Researcher: The target is a prenyltransferase from Bifidobacterium pseudolongum: MRESAARFIEQHARPLELAQYRVFFAEDDPNEVVEALLPFQNADGGFGHALEPDNWNPDSTPITTNDALLRLYDAGALDLNSDTAKRIAQYLLSGAEFDPHAMRWRFAVSGNIDHPHAIWWERHGDGIFGWNPTVSLAAFLVCMHAEGPWETLLAEAFDALEQSGASSGDELTCFMFA

The starting minibinder is: MRYFRAFGIDDPDLEEALDFVDYPGYAAMLKEARLYPDPEERREYAASRIATVLFNRLRRERLLS

Modelled complex:
Amino acid sequence: MRESAARFIEQHARPLELAQYRVFFAEDDPNEVVEALLPFQNADGGFGHALEPDNWNPDSTPITTNDALLRLYDAGALDLNSDTAKRIAQYLLSGAEFDPHAMRWRFAVSGNIDHPHAIWWERHGDGIFGWNPTVSLAAFLVCMHAEGPWETLLAEAFDALEQSGASSGDELTCFMFA
Amino acid sequence: MRYFRAFGIDDPDLEEALDFVDYPGYAAMLKEARLYPDPEERREYAASRIATVLFNRLRRERLLS
């Protein structure tokens, strides 16, 4: 059964999941994951284009950009001095899909409706769903030493998560090794 | 496994691979697949979802061993 799973990945996975698999199981260069992510990255430095397979919006979104960050982190490929990391920070600092009154990035953006997507990507109201993906993105910006309220925002997120007892992996992904 | 032919996946390894992960449900994939009117897009969606589930299971087993 393990061998059949590996063969399926090798025969059918996107180049991205194949690169992640090879980095983890075959000691391939982590840069292969960076390279496999490039087709999903837009000129603004954010990510879209069905990187998240159930959201086909070609425009950059905070959720899809967070997905790219987590894939880079899991592969050991997140180099904070890289052009890739700097471009991601540029997108996040642009103000795109950030609500300055709520101090949150949107979970669901209005453009999702125009492309194939799972129903939870449909924006209702301000499109904000608690701390997802805001805590991870703020943590990344803190690691990048970006100017802004990100340390304060991150502290607020941890206080809120501690009180609620939440244990979501993406809400707990502080980039400790950066 | 014949129901995955609707996604354009006819691979003898798939049935065994799905048993390995105790796959969460064909019905969930069918519900989401309605979002993809193009048959090739449905195939890419299904293959990506299955590959992600298999990778996560293989990684979890290695980390626990």

Modeller: All structures and outcomes here are computed predictions, and none has been confirmed by experiment.

Researcher: If Y36F/T52N were adopted, would it be worth keeping for binding?

Modeller: Yes, predicted binding improves greatly, making this the running best. Binder loop residue Phe36 gives up a hydrogen bond to target Pro53's backbone but still rests against Trp56 and Pro116. On the binder's fourth helix, Thr52 only grazes target Glu17, whereas Asn52 hydrogen-bonds to Glu17 and Arg71. That amide may explain the gain, though the swaps come together.

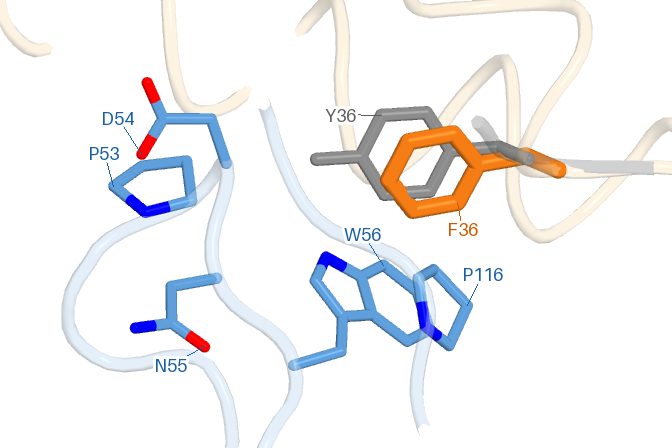
Y36F near target Pro53, Trp56 and Pro116, with the old side chain gray, the new orange and target residues blue. The close-ups each come from a single predicted structure, whose polar contacts are dashed; the text goes by what most predictions agree on, which may be fewer bonds.

Researcher: Would D11L/S48E/R59F bind more weakly than the running best, or more strongly?

Modeller: Much more weakly, by prediction, with no reliable placement on the target. The swaps remove groups that hydrogen-bond to target His12 and Arg14 and form a salt bridge with Asp74, but the blame can't be divided.

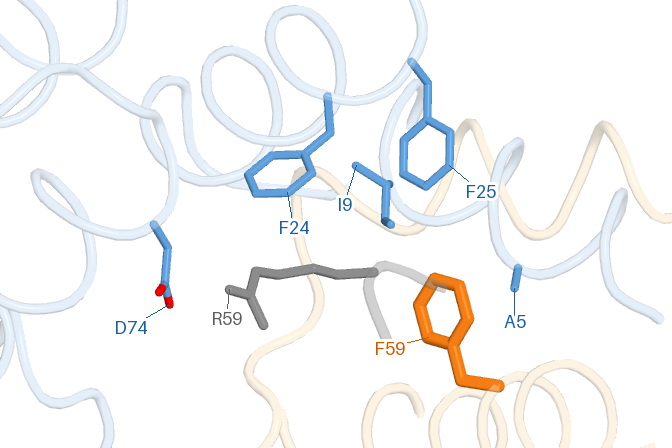
R59F, overlaid on the earlier design's pose, near target Phe24, Phe25 and Asp74.

Researcher: I only have budget for variants that improve binding. Does D10T/L14E/R59K qualify?

Modeller: It doesn't; predicted binding falls sharply. Binder Leu14's contact with target Phe8 gives way to a glutamate bonding with His12, which binder Asp11 releases. Lys59 keeps the salt bridge to target Asp74, and Thr10 makes no lasting contact. Losing hydrophobic cover on Phe8 may contribute.

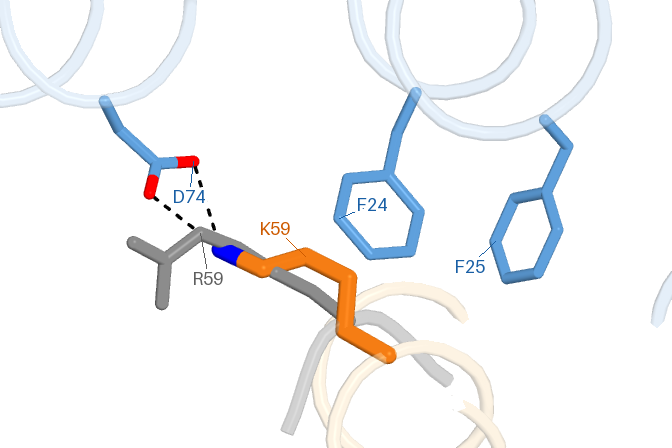
R59K beside target Phe24, Phe25 and Asp74.

Researcher: Is binding gained or reduced with L35Q/N56R?

Modeller: Gained, in the prediction, and both swaps carry forward. On the binder's third helix, Leu35 only brushes the target's loop, while Gln35 lies against Pro116 and hydrogen-bonds to His117's backbone. An amide plausibly suits that exposed backbone. Binder position 56 has no steady contact either way, though its contribution isn't separated.

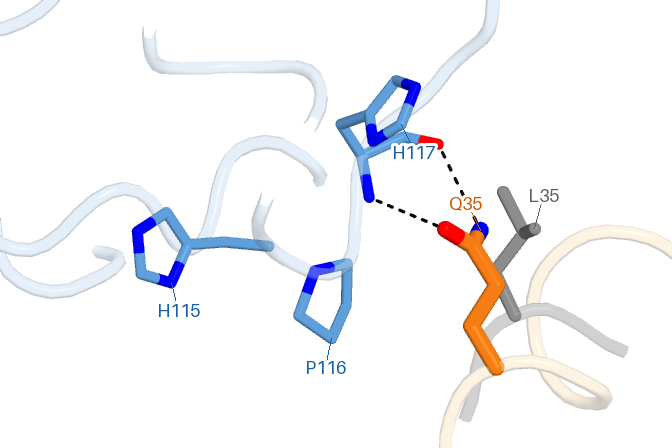
L35Q beside target His115, Pro116 and His117.

Researcher: Would E16M/F20A/A51E be worth keeping?

Modeller: No, predicted binding drops steeply, and no dependable pose emerges. The binder loses Glu16's hydrogen bond to target Ser4 and Phe20's ring against Met1, Arg2 and Ala5. Replacing its Ala51 also puts a larger, charged group by target Phe8 and Glu17, possibly causing crowding and repulsion.

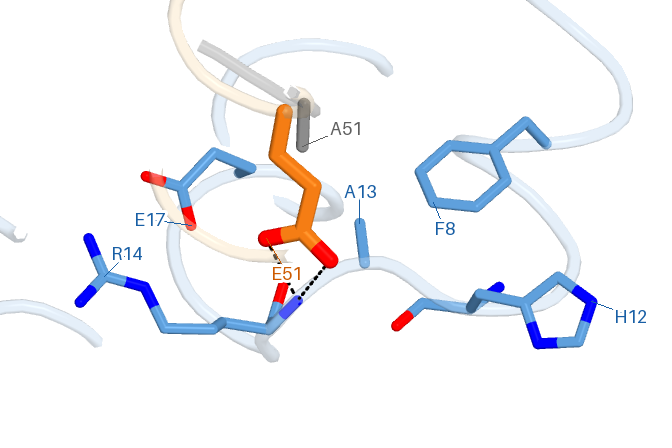
A51E with target Phe8, Ala13 and Glu17.

Researcher: Would D13E/Y45H bind more weakly or more strongly?

Modeller: Far more weakly, the model suggests. Binder Glu13 preserves the salt bridge to target Arg7. His45 trades tyrosine's packing against target Pro53 and Asp54 for a hydrogen bond to Pro53's backbone. These modest changes don't readily explain so large a drop.

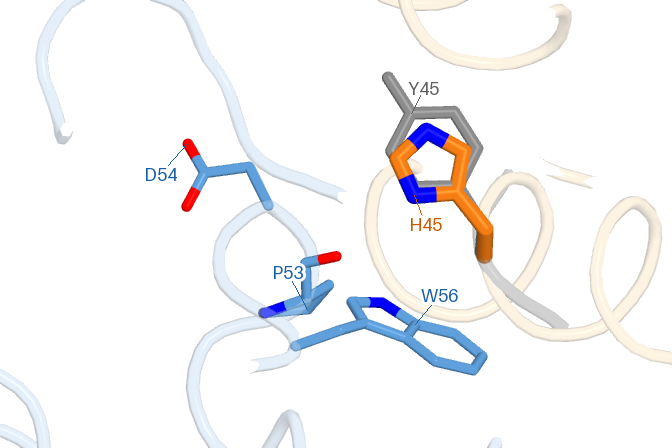
Y45H near target Pro53, Asp54 and Trp56.

Researcher: Does Y45H/S48A qualify for my budget?

Modeller: It doesn't; computed binding goes down. Binder His45 now touches target Trp56 instead of Pro53 and Asp54. Ala48 stays against target Arg14 and Pro53, without serine's hydrogen bond. Both variants with His45 decline, hinting that this loop prefers the larger ring.

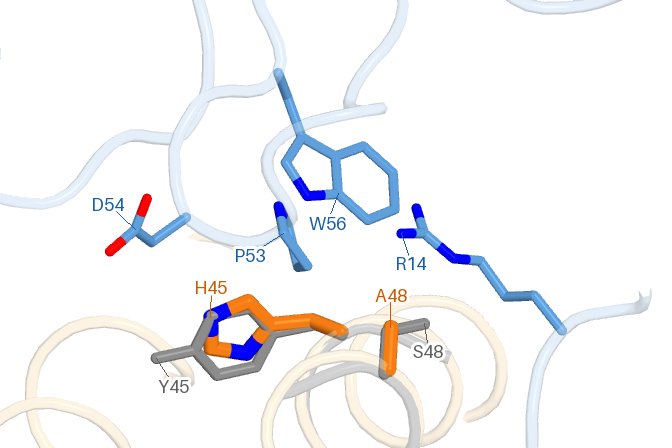
Y45H/S48A with target Arg14, Pro53, Asp54 and Trp56.

Researcher: Is binding gained or reduced with E32V/E41D/S48A?

Modeller: Gained, as modelled, so this becomes the running best. Binder Val32 adds target His117 to its Ala118 contact, while the shorter Asp41 nearly leaves Trp56. Ala48 again loses its hydrogen bond but keeps its packing. Binder Gln35 gains a hydrogen bond to target His117, and Tyr45 one to Asp54. Removing a negative charge near Asp54 may help, but no swap is isolated.

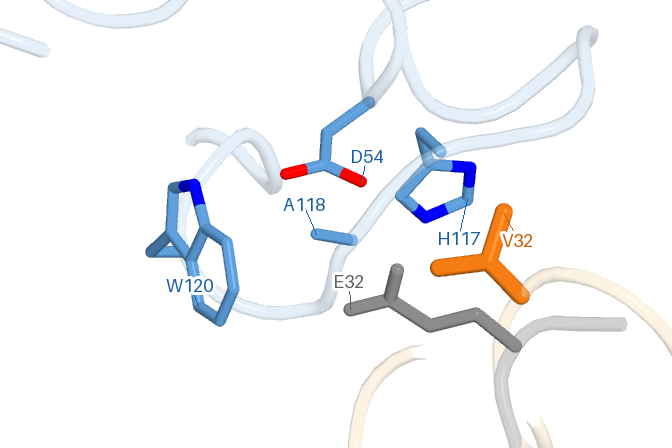
E32V near target Asp54, His117, Ala118 and Trp120.

Researcher: If F55Y/E61I were adopted, would it be worth keeping?

Modeller: Not especially; predicted binding barely changes, so the running best stands. Binder Tyr55 retains target Gln20, Tyr21 and Phe24 but loses Phe25. Ile61 gives up the salt bridge to target Arg2, which therefore seems dispensable here.

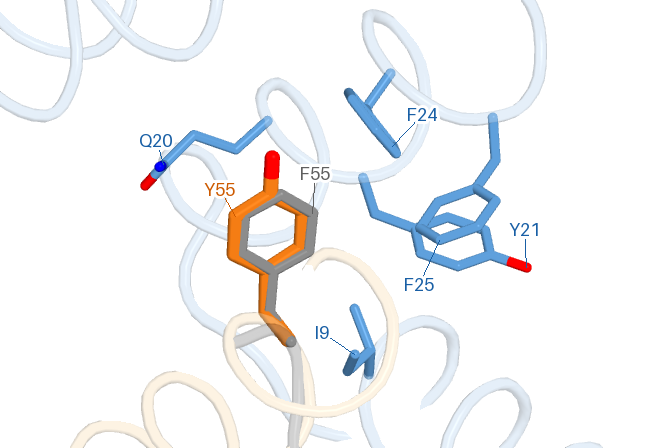
F55Y among target Gln20, Tyr21, Phe24 and Phe25.

Researcher: Would A47M/N52S/E61A bind more weakly or more strongly?

Modeller: Much more weakly, the prediction says. Binder Met47 reaches target Phe8 as well as His12, but Ser52 loses both hydrogen bonds to Glu17 and Arg71, and Ala61 loses the Arg2 salt bridge. Since losing that bridge is tolerated with Ile61, suspicion falls more on the short serine or bulky methionine.

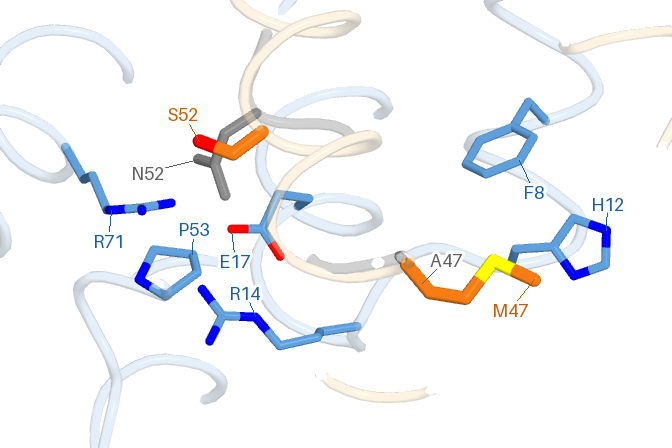
N52S/A47M with target Phe8, His12, Glu17 and Arg71.

Researcher: Does E16A/E61Q make my budget?

Modeller: It doesn't; expected binding falls a long way. On the binder's second helix, Glu16 lies against target Met1 and Ser4, which Ala16 hardly reaches. Gln61 still hydrogen-bonds to target Arg2, so position 16 seems the likelier cause.

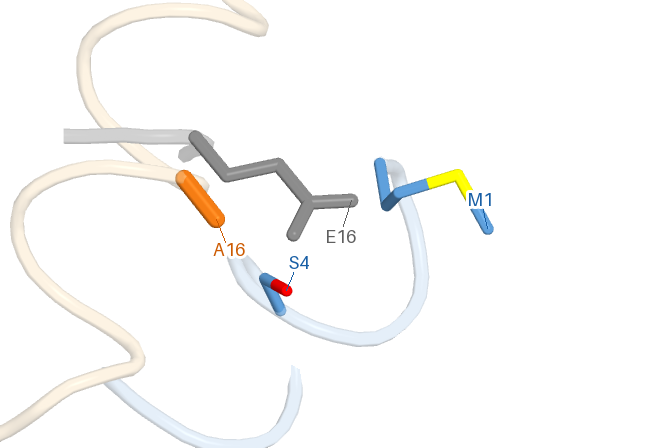
E16A beside target Met1 and Ser4.

Researcher: Is binding gained or reduced with D10N/A51M?

Modeller: Greatly reduced, in the model. Binder Asn10 loses only a faint touch on target His12. Met51 adds target Ile9 and His12 to alanine's contacts, yet binder Asp11, Phe20 and Gln35 each lose one. As with Glu51, a larger side chain may pry the helices apart.

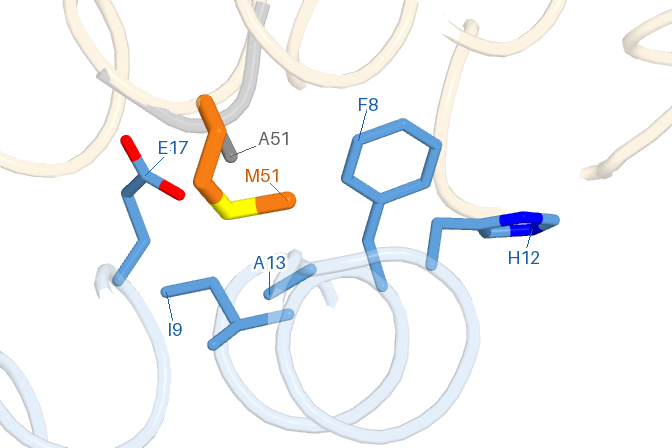
A51M among target Phe8, Ile9, His12, Ala13 and Glu17.

Researcher: Would F20L/R59Y be worth adopting?

Modeller: No, computed binding declines heavily. Binder Leu20 keeps target Met1 but loses Arg2 and Ala5. Tyr59 still lies on target Phe24, but offers Asp74 a neutral hydrogen bond in place of a salt bridge. Either loss could matter.

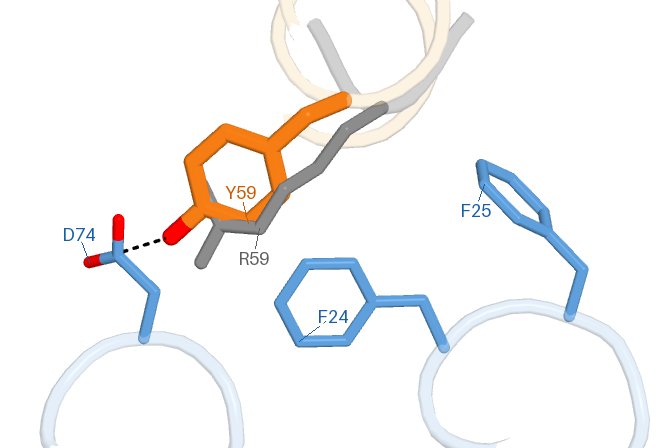
R59Y beside target Phe24, Phe25 and Asp74.

Researcher: Would D11N/R59K bind more weakly or more strongly?

Modeller: Far more weakly, by prediction. Binder Asn11 keeps the hydrogen bond to target His12, and Lys59 keeps the Asp74 salt bridge, though it packs less against that residue. The contacts don't account for such a drop.

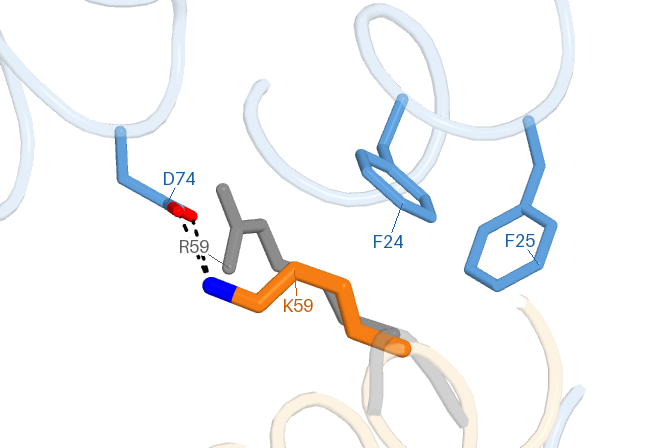
R59K near target Phe24, Phe25 and Asp74.

Researcher: Does D11L/F20E qualify for the budget?

Modeller: It doesn't; modelled binding goes down. Binder Leu11 exchanges its hydrogen bond to target His12 for packing on Phe8. Glu20 hydrogen-bonds to the backbone of target Glu3, Ser4 and Ala5, but leaves Met1. Binder Ile9 and Ala17 also lose packing, which the new bonds apparently don't repay.

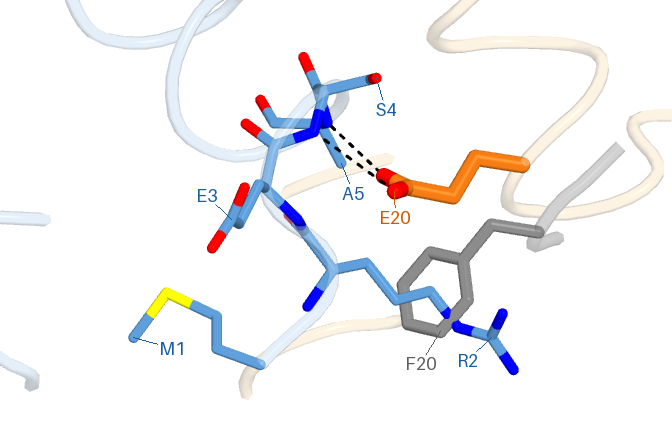
F20E beside target Met1 through Ala5.

Researcher: Is binding gained or reduced with Q35E/F36N/R62N?

Modeller: Sharply reduced, as computed. Binder Glu35 keeps the hydrogen bond to target His117's backbone but loses the second one. Asn36 leaves target Trp56, and Asn62 leaves Phe24. Short polar side chains probably cover these aromatic rings poorly.

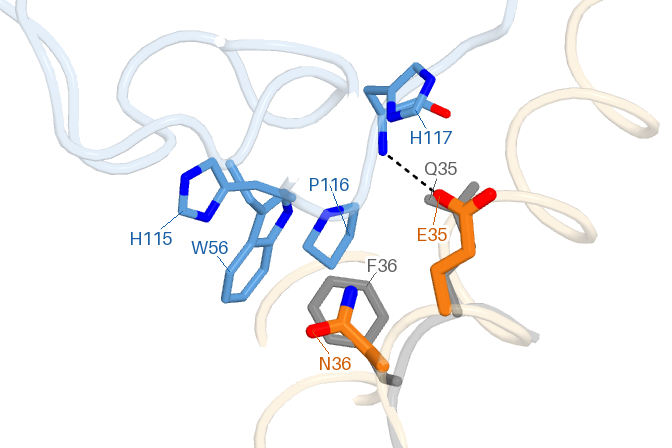
Q35E/F36N with target Trp56, His115, Pro116 and His117.

Researcher: If I9V/D13E were adopted, would it be worth keeping?

Modeller: No, predicted binding falls markedly. Binder Val9 no longer holds target Phe8. Glu13 keeps the Arg7 salt bridge, but binder Glu16 and Ala17 slip off target Ser4. Both Glu13 variants fare badly, so side-chain length may matter, though neither isolates it.

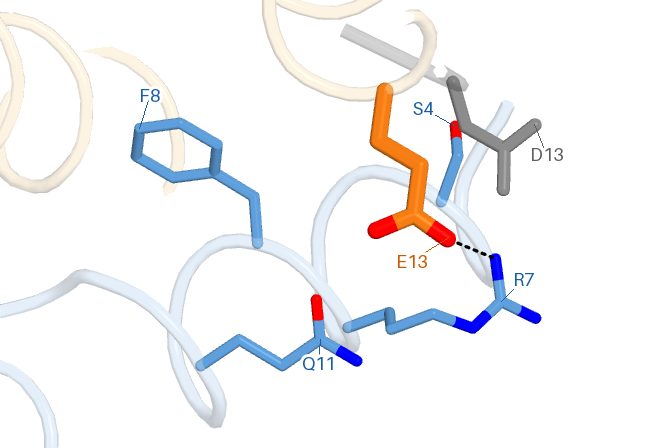
D13E near target Ser4, Arg7, Phe8 and Gln11.

Researcher: Would A17L/F55W bind more weakly or more strongly?

Modeller: More weakly, the model predicts. Binder Trp55 touches the same target residues as phenylalanine. Leu17 reaches target Phe8, but binder Leu14 loses that ring and Glu16 loses packing on Met1 and Ser4. The added bulk may displace its neighbours.

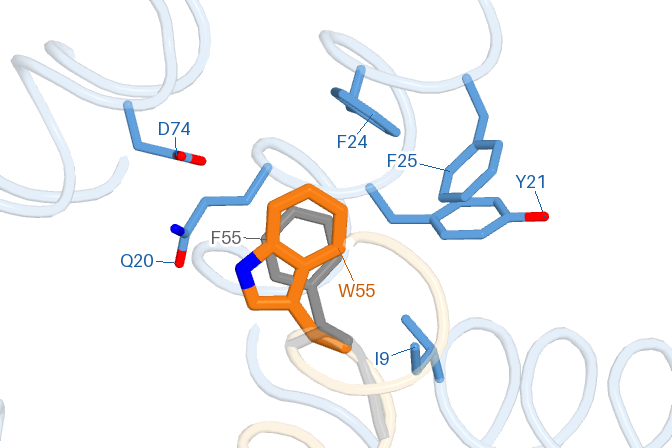
F55W among target Gln20, Tyr21, Phe24 and Phe25.

Researcher: Which design is best overall?

Modeller: The one carrying E32V/L35Q/Y36F/E41D/S48A/T52N/N56R, with a confidently modelled interface and far better predicted binding than the start: MRYFRAFGIDDPDLEEALDFVDYPGYAAMLKVARQFPDPEDRREYAAARIANVLFRRLRRERLLS

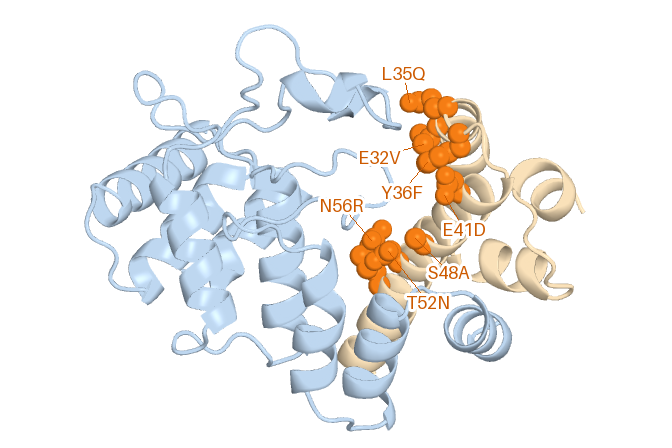
The final complex, with the target pale blue, the binder pale orange and side chains that differ from the start as orange spheres.

Researcher: What does this target want from a binder?

Modeller: The predictions favor hydrophobic cover on the target's first helix: binder Ile9, Leu14, Ile50 and Leu54 around Phe8, Phe20 over Met1 and Ala5, and small alanines at 17 and 51. They favor an aromatic at binder 55 against target Tyr21 and Phe24, with the long Arg62 nearby, and binder Phe36 and Tyr45 against the target's Trp56 loop.

The favored polar pairs, binder first, are Asn52 with Glu17 and Arg71, Gln35 with His117, Arg59 with Asp74, Asp11 with His12, Asp13 with Arg7, and Glu16 with Met1 and Ser4. Binder Glu61 appears more negotiable.

Because the swaps come in groups, these preferences are inferences. The predictions argue against enlarging binder positions 17 and 51, shrinking side chains that cover the target's aromatic rings, and assuming that a similar charge or an extra contact makes a swap safe.